A phenylalanine set in a loop, with an arginine and an asparagine following it, is the landmark of this site on a CoA-binding domain-containing protein. Around it, loops and short stretches of helix present a mix of charged, polar and hydrophobic side chains.

Target sequence: MPAVDGLDDATIRAILISVRRIAVVGASPKPTRPSNEVLGVLIDRGYETFPVNPGHAGALIRGRPAFARLADVPVPLDMIDVFRNSAAAGEAVDAALALPSPPRVIWMQLGVINEPAAGRARARGLTVVMNRCPAIELRRLRIDRP

The starting design is a helical minibinder of 69 residues: MTEEEREEMEQLAAHARVAVQMGVVLPPDLIRRIEVAATAAKNGRPLPEPVDTLADEYKEDRDRWRASQ

Predicted complex (target, then binder):
């Protein structure tokens, strides 16, 4: 079936090879939750990760300090990985666009689709991935990240 | 049910569906329980069992299947 985001494998590969700093929006501290497992995969693959969840700000998630908001992350981000329902994903996109240095990639997780928000991000020159998981795409595309 | 629990249940179901699509073999009873819970979450109804129970069983069964390959 065609991908909801309309992106081909070459584009997904280029994203995952080039991004370094990833915020995981909606990260959970519970080890069996998808957001926690994906965070762990990103850490194991050498990405610099920043959990963002107002409900867990100041806690450690997989050994990383969690931030209340994207704006609290003290470095520019290359990508956000959004583990929120589709409506709340729009808020995460708008928060990313409001950063002094917006990320170049918005990645909406499995089951997360918000075309109006994607349109706003694309109008600013960002690439938007929807209904995908970076952990799955890394395996599927056989990407070996140091 | 909190918004966080609803989101977590829907996320679990989305990941389980893709795992099955990619060839992971899960017990049919677990698949049905995840789908029933996901439907309840989508409709704003109480979950028939805790999301943590389903998430724990999903991870355990998925990992067992992977180790057997």
């Amino acid at each position: 079936m065609p991908a909801v985001d309309g992106l081909d494998d070459a584009t997904i590969r280029a994203i995952l090879i080039s991004v370094r700093r990833i915020a995981v929006v909606g990260a959970s501290p519970k080890p069996t939750r998808p957001s926690n497992e994906v965070l762990g995969v990103l850490i194991d693959r050498g990405y610099e990760t920043f959990p963002v969840n107002p409900g867990h700000a100041g806690a450690l998630i997989r050994g990383r300090p969690a931030f209340a908001r994207l704006a609290d992350v003290p470095v520019p981000l290359d990508m956000i990985d959004v583990f929120r329902n589709s409506a709340a994903a729009g808020e995460a996109v708008d928060a990313a666009l409001a950063l002094p240095s917006p990320p170049r990639v918005i990645w909406m997780q499995l089951g997360v689709i918000n075309e109006p928000a994607a349109g706003r991000a694309r109008a600013r020159g960002l690439t938007v991935v929807m209904n995908r998981c970076p952990a799955i795409e890394l395996r599927r595309l056989r990407i070996d990240r140091p | 049910m909190t918004e966080e629990e609803r989101e977590e249940m829907e996320q679990l179901a989305a990941h389980a569906r893709v795992a099955v699509q990619m060839g992971v073999v899960l017990p049919p009873d677990l698949i049905r329980r995840i789908e029933v819970a996901a439907t309840a979450a989508k409709n704003g109804r109480p979950l028939p069992e805790p999301v943590d129970t389903l998430a724990d069983e999903y991870k355990e069964d998925r990992d067992r299947w992977r180790a057997s390959q």

Nothing here is measured: the structures are computed, and every effect on binding is a judgement drawn from how a structure prediction model rates the interface. Each variant makes one edit to the binder's parent sequence, meaning the best design so far, and is compared with it.

Q: Glu8, on binder helix 1, lies against target Arg33 and forms a salt bridge with it. What does p.Glu8Tyr do?

A: The predicted effect is negative. Tyrosine rests on target Ser28 and Arg33, but its neutral ring probably cannot make up for the lost charge pairing.

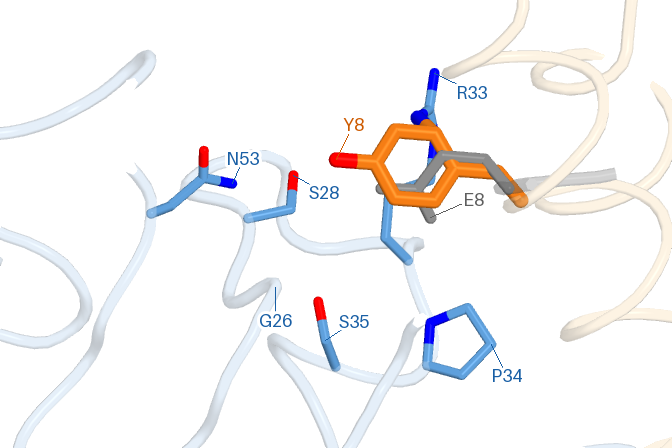
The edit p.Glu8Tyr beside target Ser28 and Arg33, with the old side chain gray, the new one orange and target residues blue. In every panel, a dashed line is a polar contact in that particular model; the text counts only contacts that most of the models share.

Q: His15, on binder helix 1, sits against target Pro34, Leu110 and Cys133 and hydrogen bonds to Gln109. How does p.His15Leu fare?

A: It ranks far worse, and the model cannot place the binder reliably. Leucine is hydrophobic like much of this pocket, but lacks the flat ring and polar nitrogens that seem to suit it.

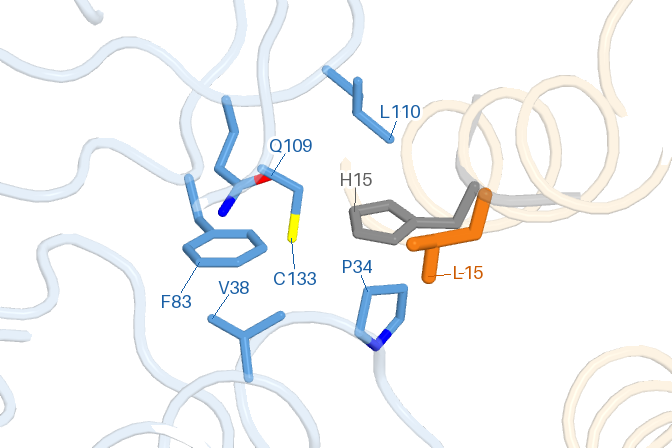
The edit p.His15Leu, overlaid on the parent's pose, among target Pro34, Gln109, Leu110 and Cys133.

Q: Glu7, on binder helix 1, lies along target Arg84 and Asn85, with a salt bridge to the first and hydrogen bonds to the second's backbone and side chain. What follows from p.Glu7Lys?

A: The variant comes out far behind in the prediction, with no dependable binding position. Reversing the charge likely sets lysine against the arginine while removing the hydrogen bond acceptors.

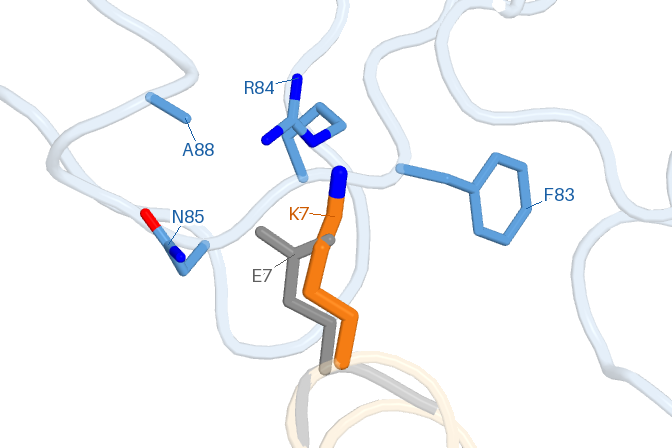
The edit p.Glu7Lys, overlaid on the parent's pose, near target Arg84 and Asn85.

Q: Asp56, on binder helix 3, hydrogen bonds to target Thr32. What about p.Asp56Tyr?

A: The ranking is about level, so the parent sequence stays. Tyrosine leans on the threonine without the hydrogen bond, suggesting that this bond is replaceable.

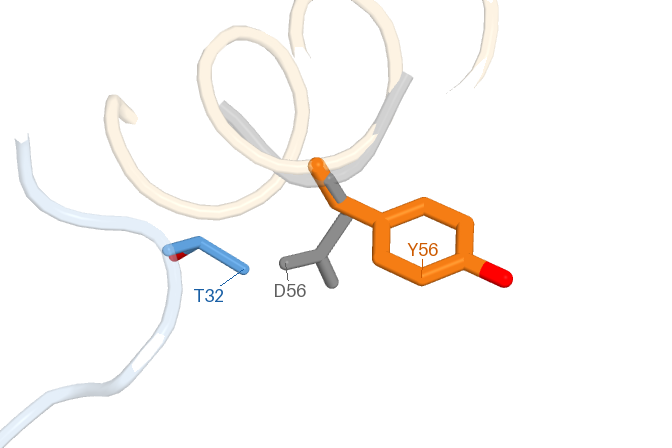
The edit p.Asp56Tyr next to target Thr32.

Q: Lys59, on binder helix 3, touches target Thr32 and Glu37 and forms a salt bridge with the latter. How does p.Lys59Asp compare?

A: The predicted effect is strongly negative, and no convincing complex emerges. An acid now replaces the partner of target Glu37, and this parent sequence may depend on that pairing.

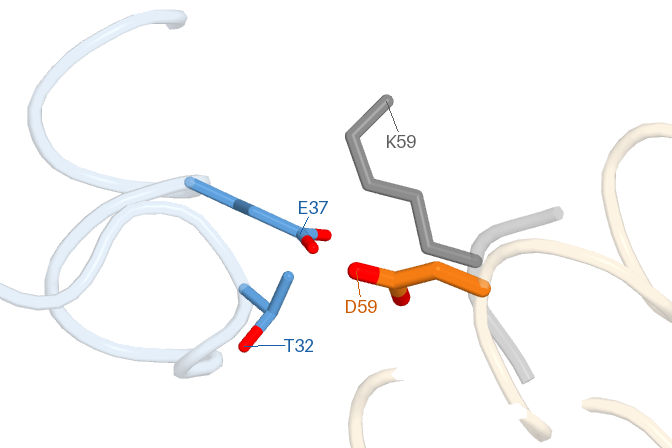
The edit p.Lys59Asp with target Thr32 and Glu37.

Q: What if the same lysine, paired with target Glu37, becomes aromatic through p.Lys59Tyr?

A: This variant ranks worse. Tyrosine still touches target Thr32 and Glu37, but without the salt bridge, which may explain the decline. Other contacts shift too: binder Asp52 takes over from Asp56 in hydrogen bonding to target Thr32, and binder Glu7 loses its packing against target Arg84.

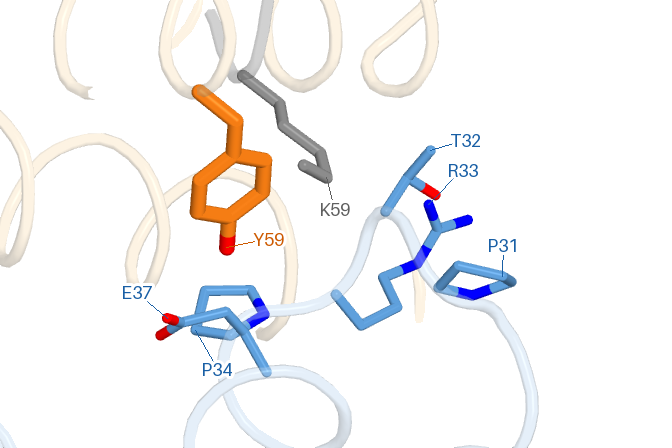
The edit p.Lys59Tyr near target Thr32, Pro34 and Glu37.

Q: Leu12, within binder helix 1, only grazes target Pro34. What happens with p.Leu12Pro?

A: By the model, the variant is far less likely to bind, and its placement is uncertain. So faint a contact does not explain this. More plausibly, proline, which lacks a backbone amide hydrogen, disrupts the helix that carries much of the interface.

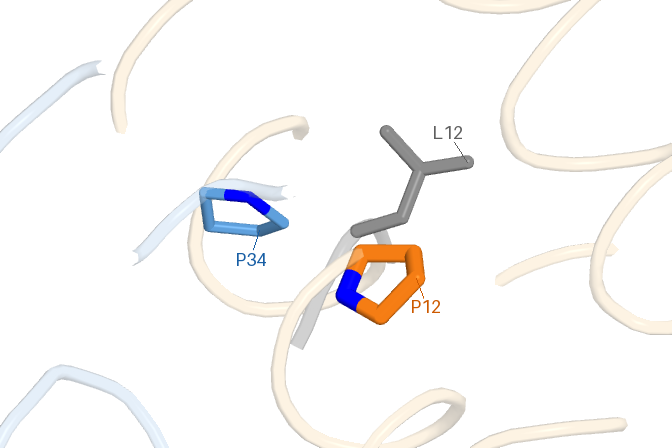
The edit p.Leu12Pro beside target Pro34.

Q: Glu4, early in binder helix 1, brushes target His56. Does p.Glu4Asp change anything?

A: The prediction is essentially unchanged, and the edit is not kept. Aspartate finds no lasting target contact, as suits a peripheral position. The hydrogen bond from binder His15 to target Gln109 also disappears, so that bond alone may not account for the histidine's value.

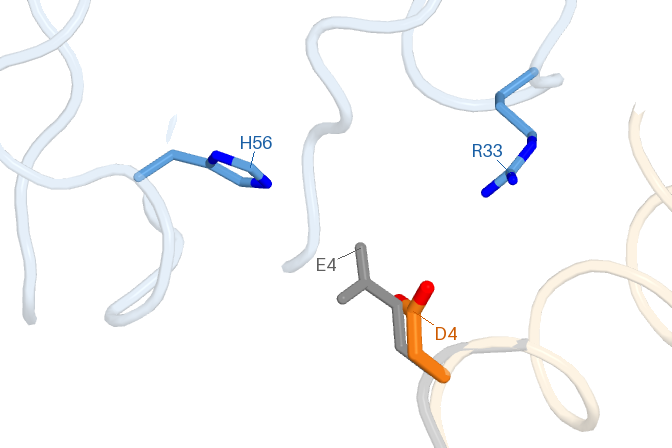
The edit p.Glu4Asp with target Arg33 and His56.

Q: Val18, on binder helix 1, rests against target Leu110 and Ile136. Where does p.Val18Ala land?

A: It comes out ahead in the prediction and becomes the parent sequence. Alanine only skims those two residues, and binder Lys59 loses its salt bridge to target Glu37. Lost contacts do not explain a gain, though a smaller side chain might let the helix settle more comfortably, and alanine favors helices more than valine does.

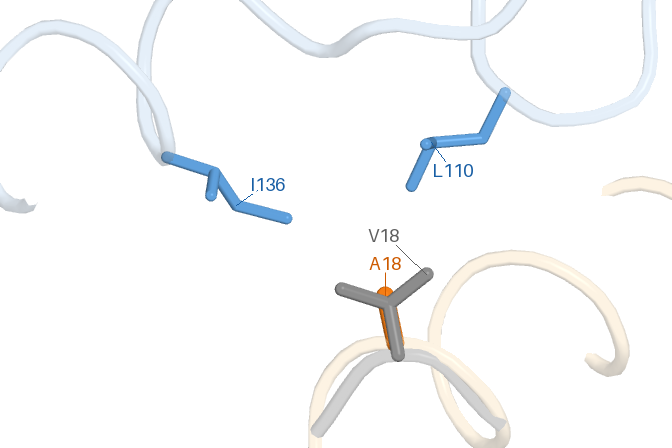
The edit p.Val18Ala facing target Leu110 and Ile136.

Q: With Ala18 in place, binder Glu7 still engages target Arg84 and Asn85. What does shortening it through p.Glu7Asp do?

A: The predicted effect is positive, and the parent sequence now carries both Asp7 and Ala18. Aspartate keeps the salt bridge and hydrogen bonds. Binder Glu4 gains a hydrogen bond to target His56, binder Arg6 meets target Asn85, and binder Gln11 moves its hydrogen bond from the backbone of target Phe83 to that of Leu110. The shorter acid may draw helix 1 into a closer fit.

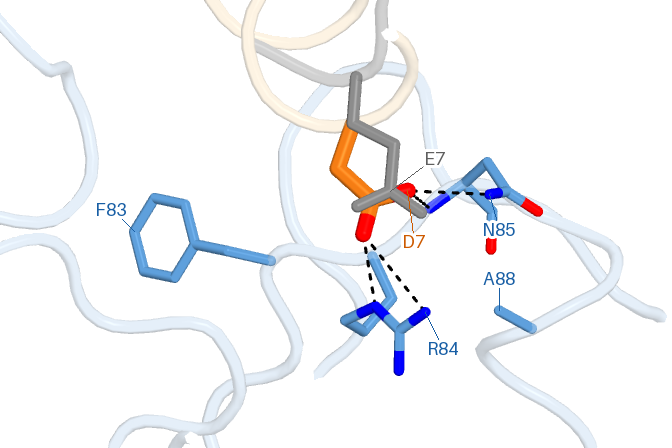
The edit p.Glu7Asp beside target Phe83, Arg84 and Asn85.

Q: Binder Glu8 remains paired with target Arg33. How does the same shortening, p.Glu8Asp, work here?

A: It ranks about the same and is not carried forward. Aspartate preserves both packing and salt bridge, so charge appears to matter more than length at this position.

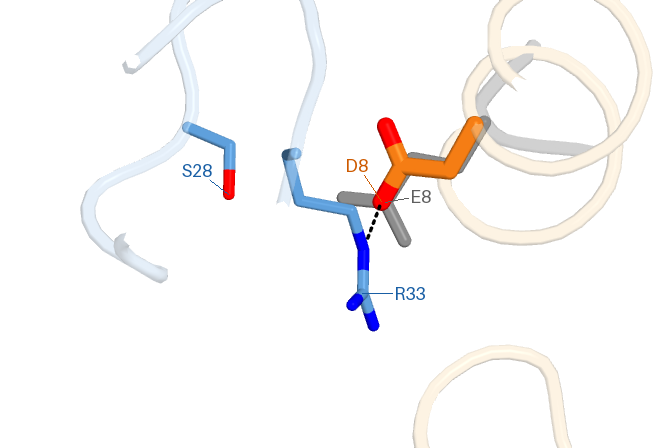
The edit p.Glu8Asp near target Ser28 and Arg33.

Q: Binder His15 still contacts target Pro34, Gln109, Leu110 and Cys133. What comes of p.His15Lys?

A: The variant falls far behind in the prediction. Lysine keeps target Pro34 and forms a salt bridge with Glu37, but lets go of the rest of the pocket. Binder Arg6 and Gln11 also lose their recently gained contacts. A new charge pair apparently cannot replace a well-seated ring.

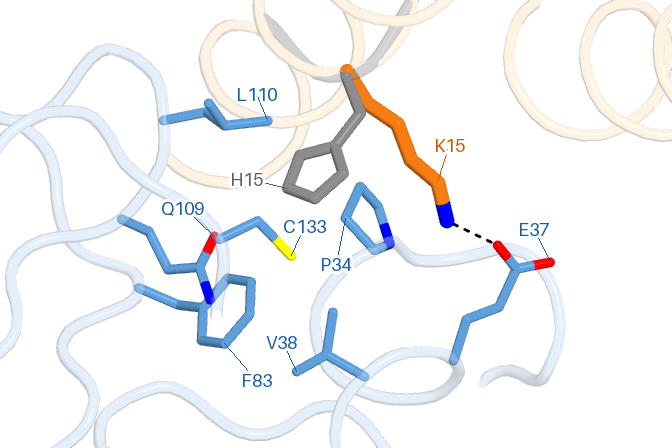
The edit p.His15Lys among target Pro34, Glu37, Gln109 and Leu110.

Q: Binder Asp56 now makes only glancing contact with target Thr32. What is the effect of p.Asp56His?

A: The predicted effect is neutral, leaving the parent sequence in place. Histidine touches the threonine just as lightly, probably too lightly for its chemistry to count.

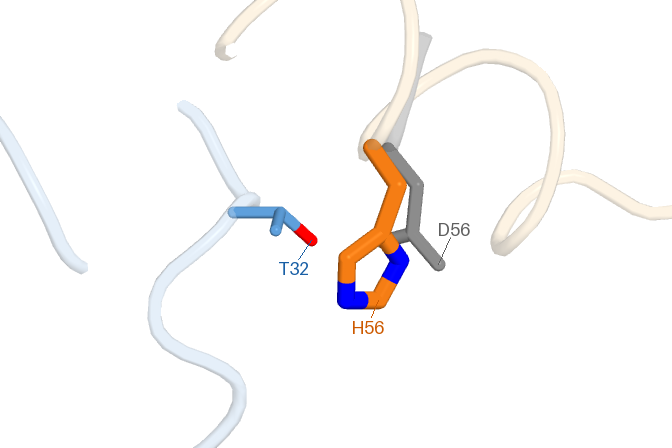
The edit p.Asp56His next to target Thr32.

Q: In this parent sequence, binder Lys59 rests on target Thr32 alone. How does p.Lys59Asp fare on this background?

A: It comes out about even, and lysine stays. Aspartate touches target Thr32 and sits near the like-charged Glu37, while binder Gln11 picks up target Pro34. The edit may be tolerated now because there is no salt bridge left to lose, or because helix 1 is better seated.

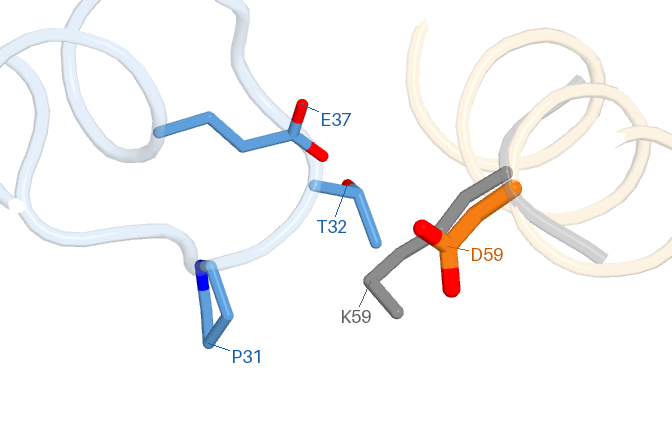
The edit p.Lys59Asp with target Pro31, Thr32 and Glu37.

Q: What if binder His15, lodged against target Pro34, Leu110 and Cys133 and bonded to Gln109, undergoes p.His15Ile?

A: Binding becomes far less likely, by the model. Isoleucine reaches target Pro34 and Leu110 but misses Cys133 and Gln109, and binder Arg6 and Lys59 lose their packing. Together with leucine and lysine, this suggests that the pocket prefers histidine's combination of shape and polarity.

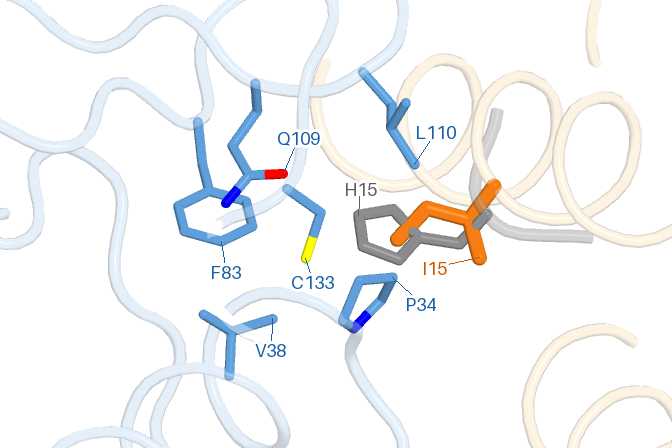
The edit p.His15Ile among target Pro34, Gln109, Leu110 and Cys133.

Q: Binder Asp56 still just grazes target Thr32. What does trimming it with p.Asp56Ala do?

A: The ranking hardly moves, and the edit is set aside. Alanine makes the same faint contact, consistent with a position that contributes little.

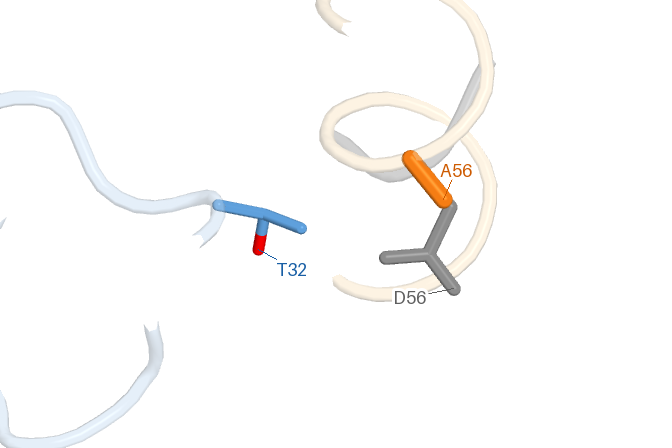
The edit p.Asp56Ala beside target Thr32.

Q: Asp52, on binder helix 3, forms salt bridges with target Lys30 and Arg33. How does p.Asp52Thr rank?

A: It roughly ties with the parent sequence, which is retained. Threonine hydrogen bonds to target Arg33, binder Glu4 bonds to target Asn53, and binder Gln11 meets target Pro34, while binder Arg6 leaves target Asn85. The gains may offset the missing salt bridges.

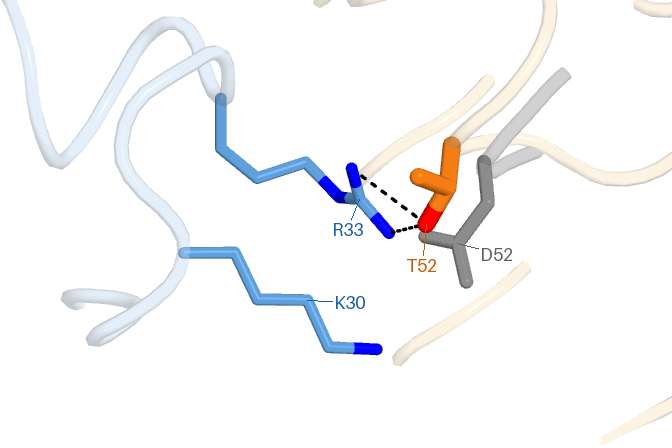
The edit p.Asp52Thr near target Lys30 and Arg33.

The best design overall combines p.Val18Ala and p.Glu7Asp. It ranks far better than the start, and its interface is predicted with confidence.

Final sequence: MTEEERDEMEQLAAHARAAVQMGVVLPPDLIRRIEVAATAAKNGRPLPEPVDTLADEYKEDRDRWRASQ

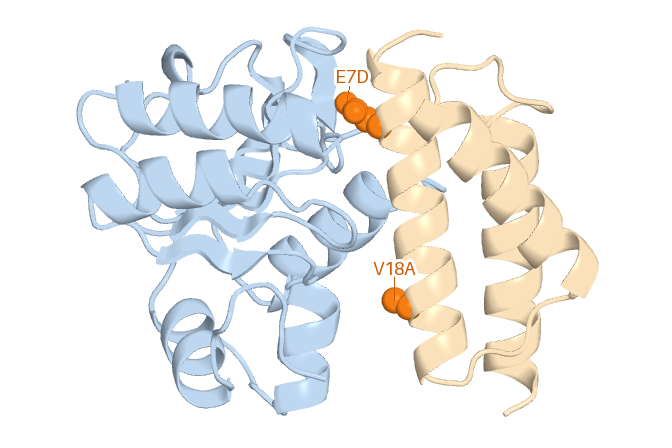
The whole final complex, with the target pale blue, the binder pale orange and the side chains that differ from the start as orange spheres.

The predictions favor a binder anchored through helix 1. They favor histidine at position 15, against target Pro34, Gln109, Leu110 and Cys133, and an acid at position 7, preferably aspartate, for target Arg84 and Asn85. Either acid serves at binder position 8 opposite target Arg33, and alanine is preferred to valine at position 18. Binder Gln11, Ala14 and Met22 cover target Phe83, Leu110 and Ile136 respectively, and binder Arg62 pairs with target Glu37, although no variant tests these.

Helix 3 is more forgiving in the model: position 56 accepts varied side chains, position 52 accepts threonine, and the need for lysine at position 59 depends on the rest of the sequence. The changes the predictions argue against are aliphatic or lysine replacements for binder His15, a positive charge at position 7, an aromatic in place of the acid at position 8, and proline within helix 1.